Biochemist: A charged glutamate stands out on a helix of MxaD from Methylobacillus, among small and nonpolar neighbors. A nanobody is designed against that patch.

Target: MVSSGINVDKQLSVRESVVLEASASEVWATIGLFGDMAWHPALASTEIVHGEEGQPGAMRVLTLKGGGTIHETLTAWDGQEMTLSYSITESVLPVSDYSATLSIQRDGSRSRVLWVSQFNRKPPSDDQAAIEAITGVFQSGLAQLKAVFR

Starting nanobody: QVQLQESGGGLVQAGGSLRLSCAASGRSIILYGIGWFRQAPGKEREFVATINGLTGITYYTDSVKGRFTISRDNAKNTVYLQMNSLKPDDTAVYYCAAISFLNGDYDDPDAYDYWGQGTQVTVSS

This is the structural model for those sequences.
């Protein structure tokens, strides 16, 4: 897609959530750092390679344990609302035009983590492969949070 | 769910070559590492080689390095194991298997969720 002036229609979306037996502030201390995704079991490493933690425009490189990297840019960060948003700039994942938001809702003494993305497939993959890849990433991370925070 | 079907096994003289194929259906191989394991009678399944379907990154057990080459054709949803300079010790049932691209335990057969039925490779002296 190279046309100027046409909005990028994102045909695909993945939304996952989990309820955790921990306060929102405790969970945010774990997942709210753009430069530290050690909580996600699929990642071998996370590194900020440009900019500063928590500042929109910061860039990170994630290295997957299964091989390959994901390059992402932080597009929004709000510690009061416990929300961060990011986009992919380069990735082994079969997606393009990807943006996502990770957020926490307070639920009394518990928390609801919501992870939402919008994207298109990256040829030659089909839509189902793109959806399954992102679903796997989200579900794997949220399942680990549930194991840690019961 | 991905389904896997091996082919290409057979009888070959020592020093010969065979090419195994692992045809996948139901899901794209880009979501998986596709590995080859082998099992000789009375032995545990052992890791031979794996390829990440998305990145093409490969890994081999030491005893096959330089002799075997794993490759993929994502358009055909198929992974190949080219086996050269075959030795009688390579005799085994060869299985292909699929592991999530998110799981780094590529040489552990217990980490693989989907398995083919196997194809016999017999190397005569």
């Amino acid at each position: 897609m190279v046309s100027s002036g046409i909005n990028v229609d994102k045909q695909l979306s993945v939304r996952e959530s989990v309820v955790l037996e921990a306060s929102a502030s405790e969970v945010w201390a774990t997942i709210g750092l753009f430069g530290d995704m050690a909580w996600h079991p699929a990642l071998a490493s996370t590194e900020i390679v440009h900019g500063e933690e928590g500042q929109p425009g910061a860039m990170r490189v994630l290295t997957l344990k299964g091989g390959g990297t994901i390059h992402e840019t932080l597009t929004a960060w709000d510690g009061q609302e416990m929300t961060l948003s990011y986009s992919i700039t380069e990735s082994v994942l079969p997606v393009s035009d990807y943006s996502a938001t990770l957020s926490i809702q307070r639920d009394g003494s518990r928390s609801r983590v919501l992870w939402v993305s919008q994207f298109n497939r990256k040829p030659p993959s089909d839509d189902q492969a793109a959806i399954e890849a992102i679903t796997g990433v989200f579900q794997s991370g949220l399942a680990q949070l549930k194991a840690v925070f019961r | 769910q991905v389904q896997l079907q091996e082919s290409g096994g057979g009888l070959v003289q020592a020093g010969g070559s065979l090419r195994l194929s692992c045809a996948a259906s139901g899901r794209s191989i880009i979501l998986y590492g596709i590995g080859w394991f082998r099992q000789a009678p009375g032995k545990e399944r052992e890791f031979v080689a794996t390829i990440n379907g998305l990145t093409g990154i490969t890994y081999y057990t030491d005893s096959v390095k330089g002799r075997f080459t794993i490759s993929r054709d994502n358009a055909k949803n198929t992974v190949y194991l080219q086996m050269n300079s075959l030795k009688p010790d390579d005799t085994a049932v060869y299985y292909c298997a699929a592991i999530s691209f998110l799981n780094g335990d590529y040489d552990d057969p217990d980490a693989y969720d989907y398995w083919g039925q196997g194809t016999q490779v017999t190397v005569s002296s």

Structural biologist: That is target Glu132, salt-bridged to binder Arg27. All structures and outcomes here are predictions, not measurements. Numbering is sequential along each chain, not by an antibody scheme.

Biochemist: Binder Leu31 in CDR1 touches target Glu132 and Ala133, and Phe101 in CDR3 touches target Leu93 and Ala133. Is L31I/F101N an upgrade?

Structural biologist: It's a large predicted downgrade, with no reliable docking. Polar asparagine probably suits that greasy patch poorly, though isoleucine may share the blame.

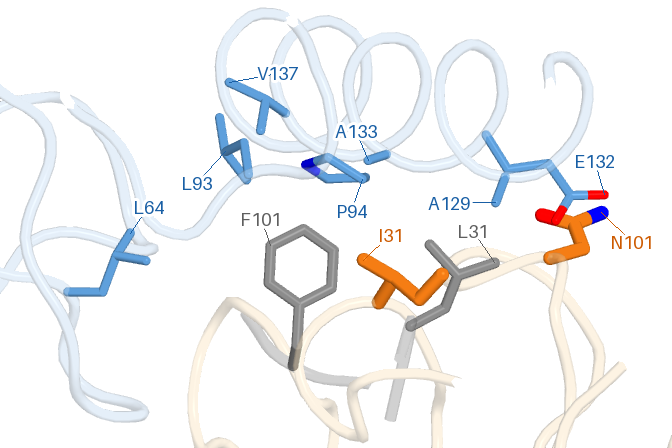
L31I/F101N near target Leu93, Glu132 and Ala133, with old side chains gray, new ones orange and target residues blue. Throughout, dashed lines are the polar contacts of just the one model drawn; the text follows the consensus of the predictions, so the two can differ.

Biochemist: Binder Gly33 in CDR1 and Gly53 in CDR2 make no lasting contact. Would G33S/G53A mature affinity?

Structural biologist: Yes, predicted affinity matures, making this mutant the incumbent. Neither new residue engages the target, but binder Leu102 gains a backbone hydrogen bond with target Gly66. Replacing flexible glycines may steady the loops.

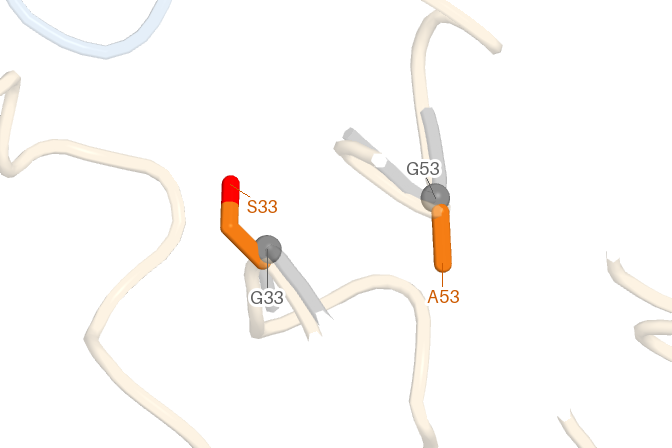
G33S/G53A, with no target residue close enough to draw.

Biochemist: Binder Thr55 rests on target Val92, while Asn103 grazes target Lys65 and Gly66. Does T55V/N103S improve affinity?

Structural biologist: Yes, modelled affinity improves, and both edits carry forward. Their contacts are unchanged. Valine trades threonine's hydroxyl for a methyl, which plausibly suits target Val92, but serine may contribute too.

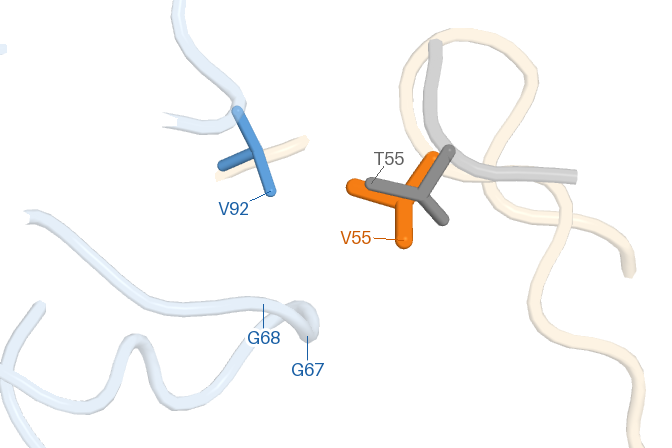
T55V beside target Gly67, Gly68 and Val92.

Biochemist: Binder Asn52 hydrogen-bonds to the backbone of target Gly66, and Phe101 meets target Leu93 and Ala133. What happens with N52E/F101L?

Structural biologist: Predicted affinity falls sharply, and placement becomes uncertain. Glutamate may bring an unpartnered charge against the backbone, while leucine lacks the ring's breadth.

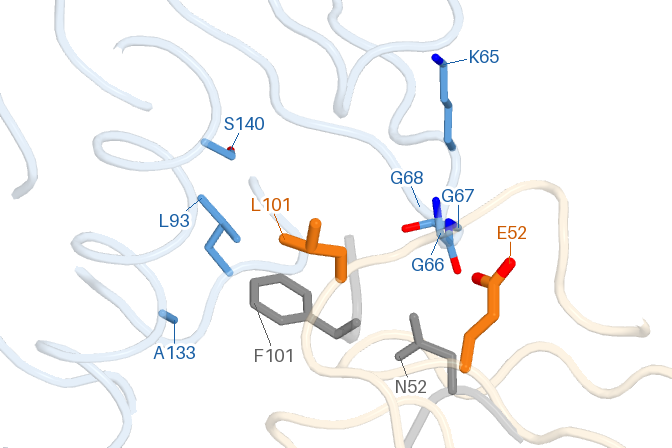
N52E/F101L overlaid on the earlier pose, near target Gly66, Leu93 and Ala133.

Biochemist: Binder Ile30 contacts target Pro94 and Ala129, and Val55 contacts target Val92. Does I30T/V55Y strengthen binding?

Structural biologist: No, computed binding gets much weaker. Thr30 only skims target Ala129, while Tyr55 reaches target Gly67 and Val92. Lost nonpolar surface or an awkwardly large ring could be responsible.

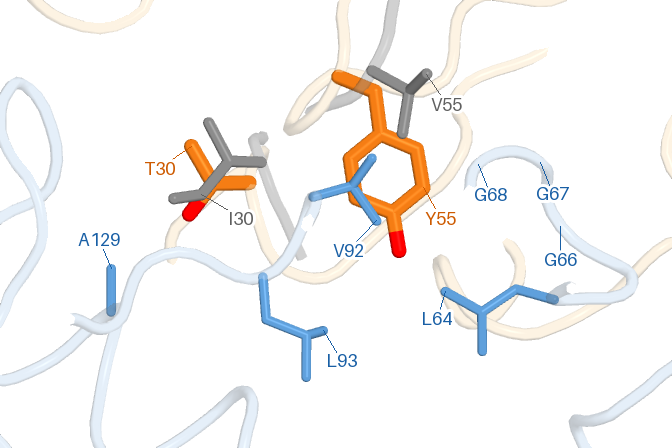
I30T/V55Y near target Gly67, Val92 and Ala129.

Biochemist: Binder Leu54 lies against target Pro94. Leu102 touches target Ala42 and Val137, besides its backbone bond. Would L54F/L102F be better or worse?

Structural biologist: Far worse in the prediction, with no convincing arrangement. Both stay hydrophobic, so size or shape is the likely trouble.

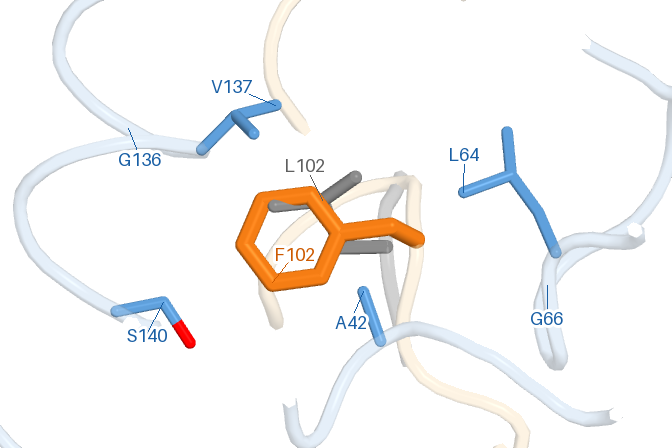
L102F among target Ala42, Gly66 and Val137.

Biochemist: Binder Val55 sits on target Val92, and Ser103 brushes target Lys65 and Gly66. Is V55P/S103P an upgrade?

Structural biologist: No, it's a steep predicted downgrade without a dependable pose. Proline restricts the backbone and removes its amide hydrogen, possibly distorting either loop.

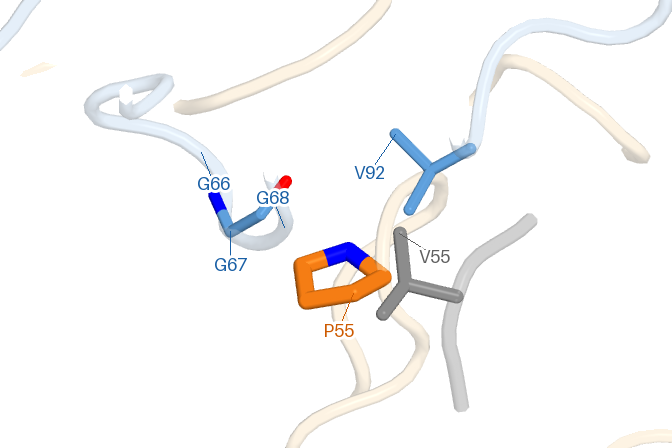
V55P overlaid on the earlier pose, beside target Gly67 and Val92.

Biochemist: Binder Leu54 touches target Pro94, and Gly104 just reaches target Lys65 and Gly66. Would L54K/G104N mature affinity?

Structural biologist: No, predicted affinity erodes badly, and docking is unresolved. Lysine would put charge against a nonpolar loop, and CDR3 may need glycine's flexibility.

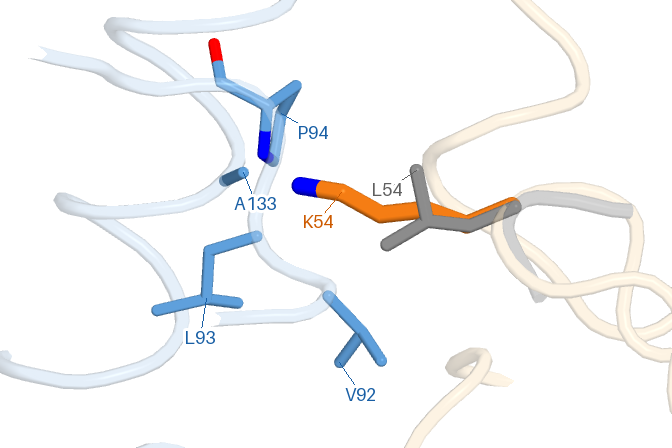
L54K overlaid on the earlier pose, near target Val92, Leu93 and Pro94.

Biochemist: Binder Phe101 covers target Leu93 and Ala133, with Gly104 skirting target Lys65 and Gly66. Does F101I/G104L improve affinity?

Structural biologist: No, modelled affinity drops heavily. The nanobody sits differently, with Ile101 grazing target Glu132 and Gly136, and Leu104 finding no steady partner. Hydrophobicity alone seems insufficient.

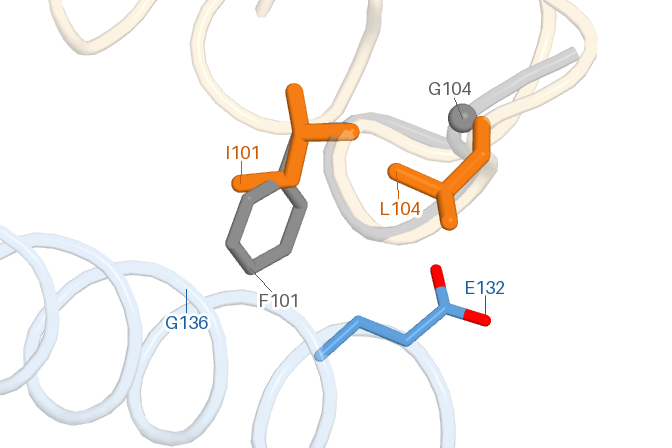
F101I/G104L near target Glu132 and Gly136, with the old binder laid onto the new pose.

Biochemist: In CDR2, Asn52 bonds to target Gly66 and Ile57 leans on target Gly67. What happens with N52T/I57K?

Structural biologist: Predicted affinity rises, giving a new incumbent. Thr52 hardly touches target Gly66, and Lys57 has no stable contact. Binder Ile30 loses its packing and Leu102 its backbone bond. However, binder Gly26 gains a backbone hydrogen bond to target Gln128, Leu31 gains target Pro94, and Leu54 gains target Val92. The benefit may come from this resettling.

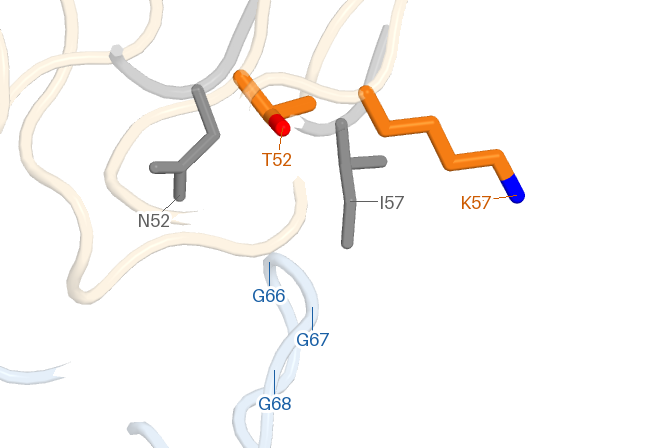
N52T/I57K beside target Gly66, Gly67 and Gly68.

Biochemist: Binder Leu31 now spans target Pro94, Ala129, Glu132 and Ala133, and Ser103 brushes target Gly66. Does L31Y/S103L strengthen binding?

Structural biologist: No, computed binding is far weaker. The pose shifts, putting Tyr31 against target Ser125, Asp126 and Ala129. Leu103 meets target Leu64, Gly136 and Val137 and forms a backbone bond with Gly66. Binder Arg27's salt bridge and Gly26's hydrogen bond vanish, suggesting the added bulk displaces CDR1.

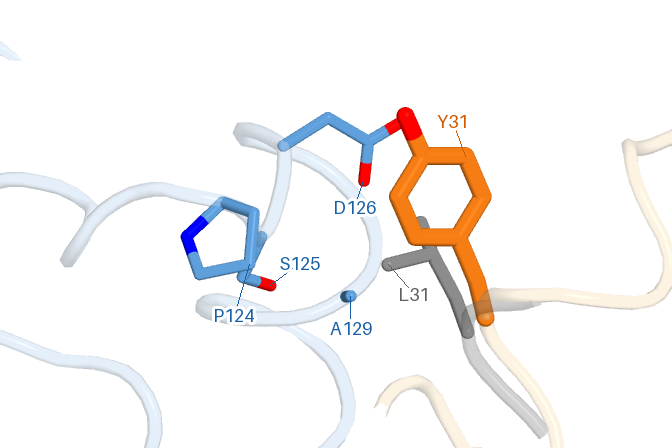
L31Y near target Ser125, Asp126 and Ala129, with the old binder laid onto the new pose.

Biochemist: Binder Phe101 contacts target Leu93, Ala133 and Val137, while Leu102 contacts target Ala42, Gly136 and Val137. Would F101P/L102S be better or worse?

Structural biologist: Much worse by prediction, with no trustworthy pose. Shrinking both probably strips CDR3 of its hydrophobic grip.

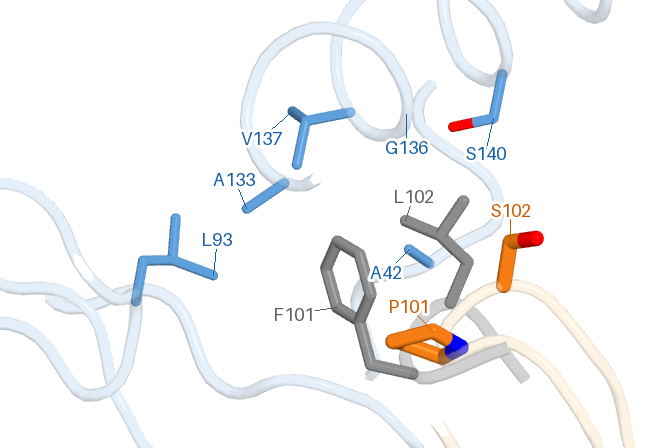
F101P/L102S overlaid on the earlier pose, near target Ala42, Leu93 and Val137.

Biochemist: Binder Ile30 now only skims target Ser125, while Phe101 bridges target Leu93 and the helix. Is I30V/F101I an upgrade?

Structural biologist: It's a major predicted downgrade, with no settled placement. Since Ile30 touches so little, losing the ring is the likelier cause.

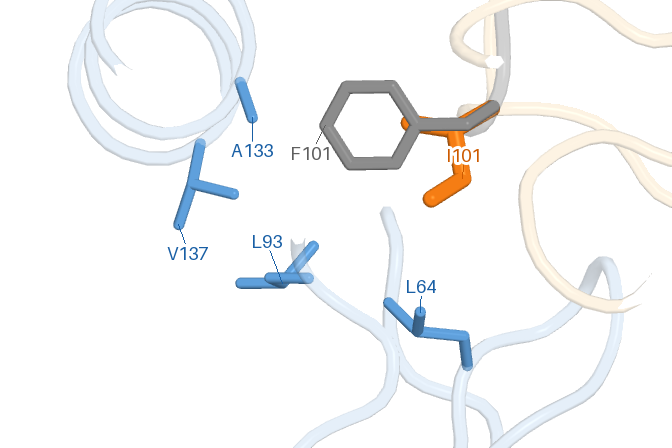
F101I overlaid on the earlier pose, near target Leu93, Ala133 and Val137.

Biochemist: Binder Ser28 grazes target Ala129 and Glu132, and Leu31 lodges between that helix and target Pro94. Would S28N/L31A mature affinity?

Structural biologist: No, predicted affinity erodes severely. Asn28 rests on target Ala129, but Ala31 holds no steady contact, probably being too short to fill the space.

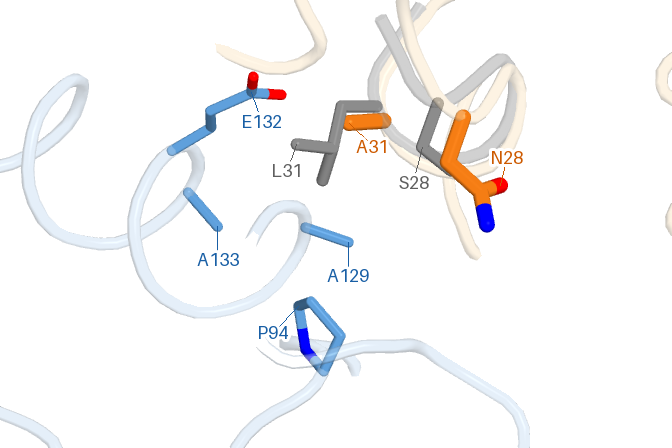
S28N/L31A near target Pro94, Ala129 and Glu132.

Biochemist: Binder Leu31 and Phe101 share target Ala133, and reach target Pro94 and Leu93 respectively. Does L31A/F101I improve affinity?

Structural biologist: No, modelled affinity drops steeply. Ala31 keeps only target Glu132, and Ile101 meets target Gly136 and Val137. New contacts from binder Ser28 and Thr52 apparently cannot replace the bridges from helix to loop.

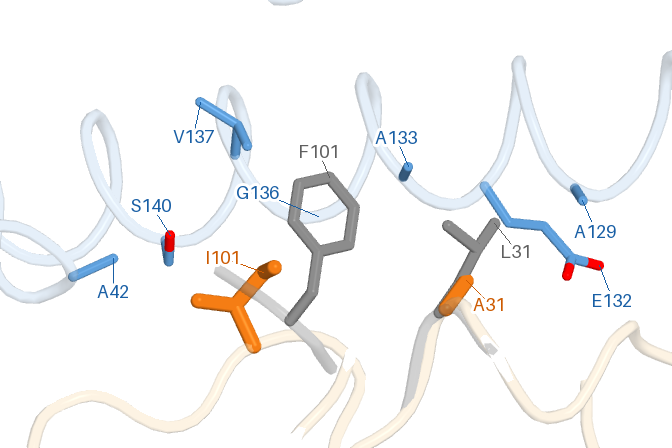
L31A/F101I near target Glu132, Gly136 and Val137, with the old binder laid onto the new pose.

Biochemist: Binder Leu54 and Val55 both touch target Val92, and Val55 also meets target Gly67. What happens with L54F/V55T?

Structural biologist: Predicted affinity falls a long way. Phe54 spreads across target Val92, Leu93 and Pro94, while Thr55 only brushes target Gly68 and Val92. Binder Leu31 loses target Pro94, perhaps crowded out by the ring.

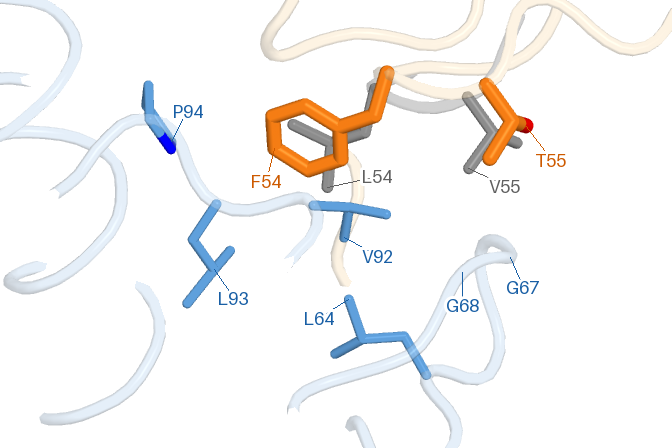
L54F/V55T near target Val92, Leu93 and Pro94.

Biochemist: Binder Leu102 nestles against target Ala42, Gly136 and Val137, and Ser103 skims target Gly66. Does L102F/S103Q strengthen binding?

Structural biologist: No, computed binding weakens greatly. Phe102 keeps target Gly136 and Val137 and gains a backbone hydrogen bond to Ser140, but loses Ala42. Gln103 grazes target Pro41, and binder Tyr106 reaches target Gly66. The larger residues may seat CDR3 less snugly.

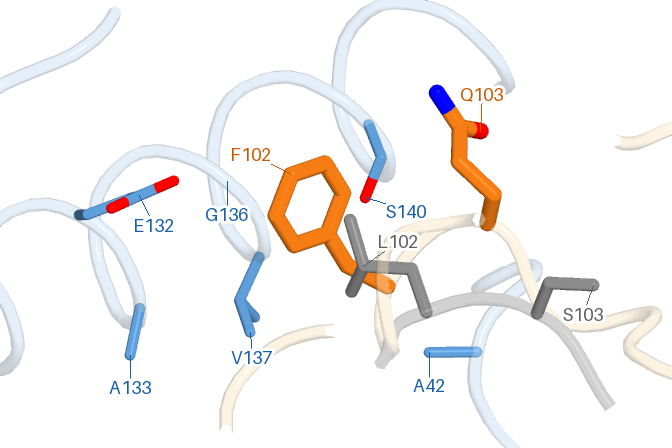
L102F/S103Q near target Ala42, Val137 and Ser140.

Biochemist: Which design is best overall?

Structural biologist: The incumbent carrying G33S/N52T/G53A/T55V/I57K/N103S, predicted to bind far better than the start, with a confidently modelled interface.

Final nanobody: QVQLQESGGGLVQAGGSLRLSCAASGRSIILYSIGWFRQAPGKEREFVATITALVGKTYYTDSVKGRFTISRDNAKNTVYLQMNSLKPDDTAVYYCAAISFLSGDYDDPDAYDYWGQGTQVTVSS

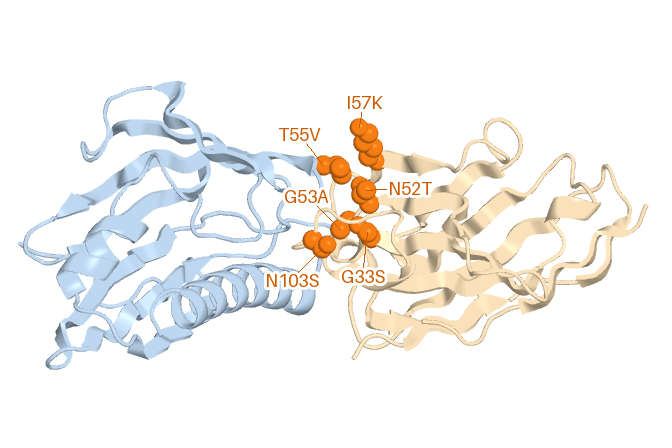
The final complex, with the target pale blue, the binder pale orange and side chains changed from the start as orange spheres.

Biochemist: What does this target want from a binder?

Structural biologist: The predictions favor well-fitted hydrophobic side chains: Leu31 between target Pro94 and the helix, Phe101 across target Leu93, Ala133 and Val137, and Leu102 against target Ala42, Gly136 and Val137. Binder Leu54 and Val55 cover target Val92. On the polar side, binder Arg27 and Tyr32 engage target Glu132, and Gly26's backbone bonds to target Gln128.

Edits came in pairs, so individual credit is uncertain. Still, the predictions favor modest changes around that core, with small residues at binder positions 103 and 104. They disfavor replacing Leu31 or Phe101, rings at 54, 55 or 102, charge at 52 or 54, and prolines at the loop positions tried.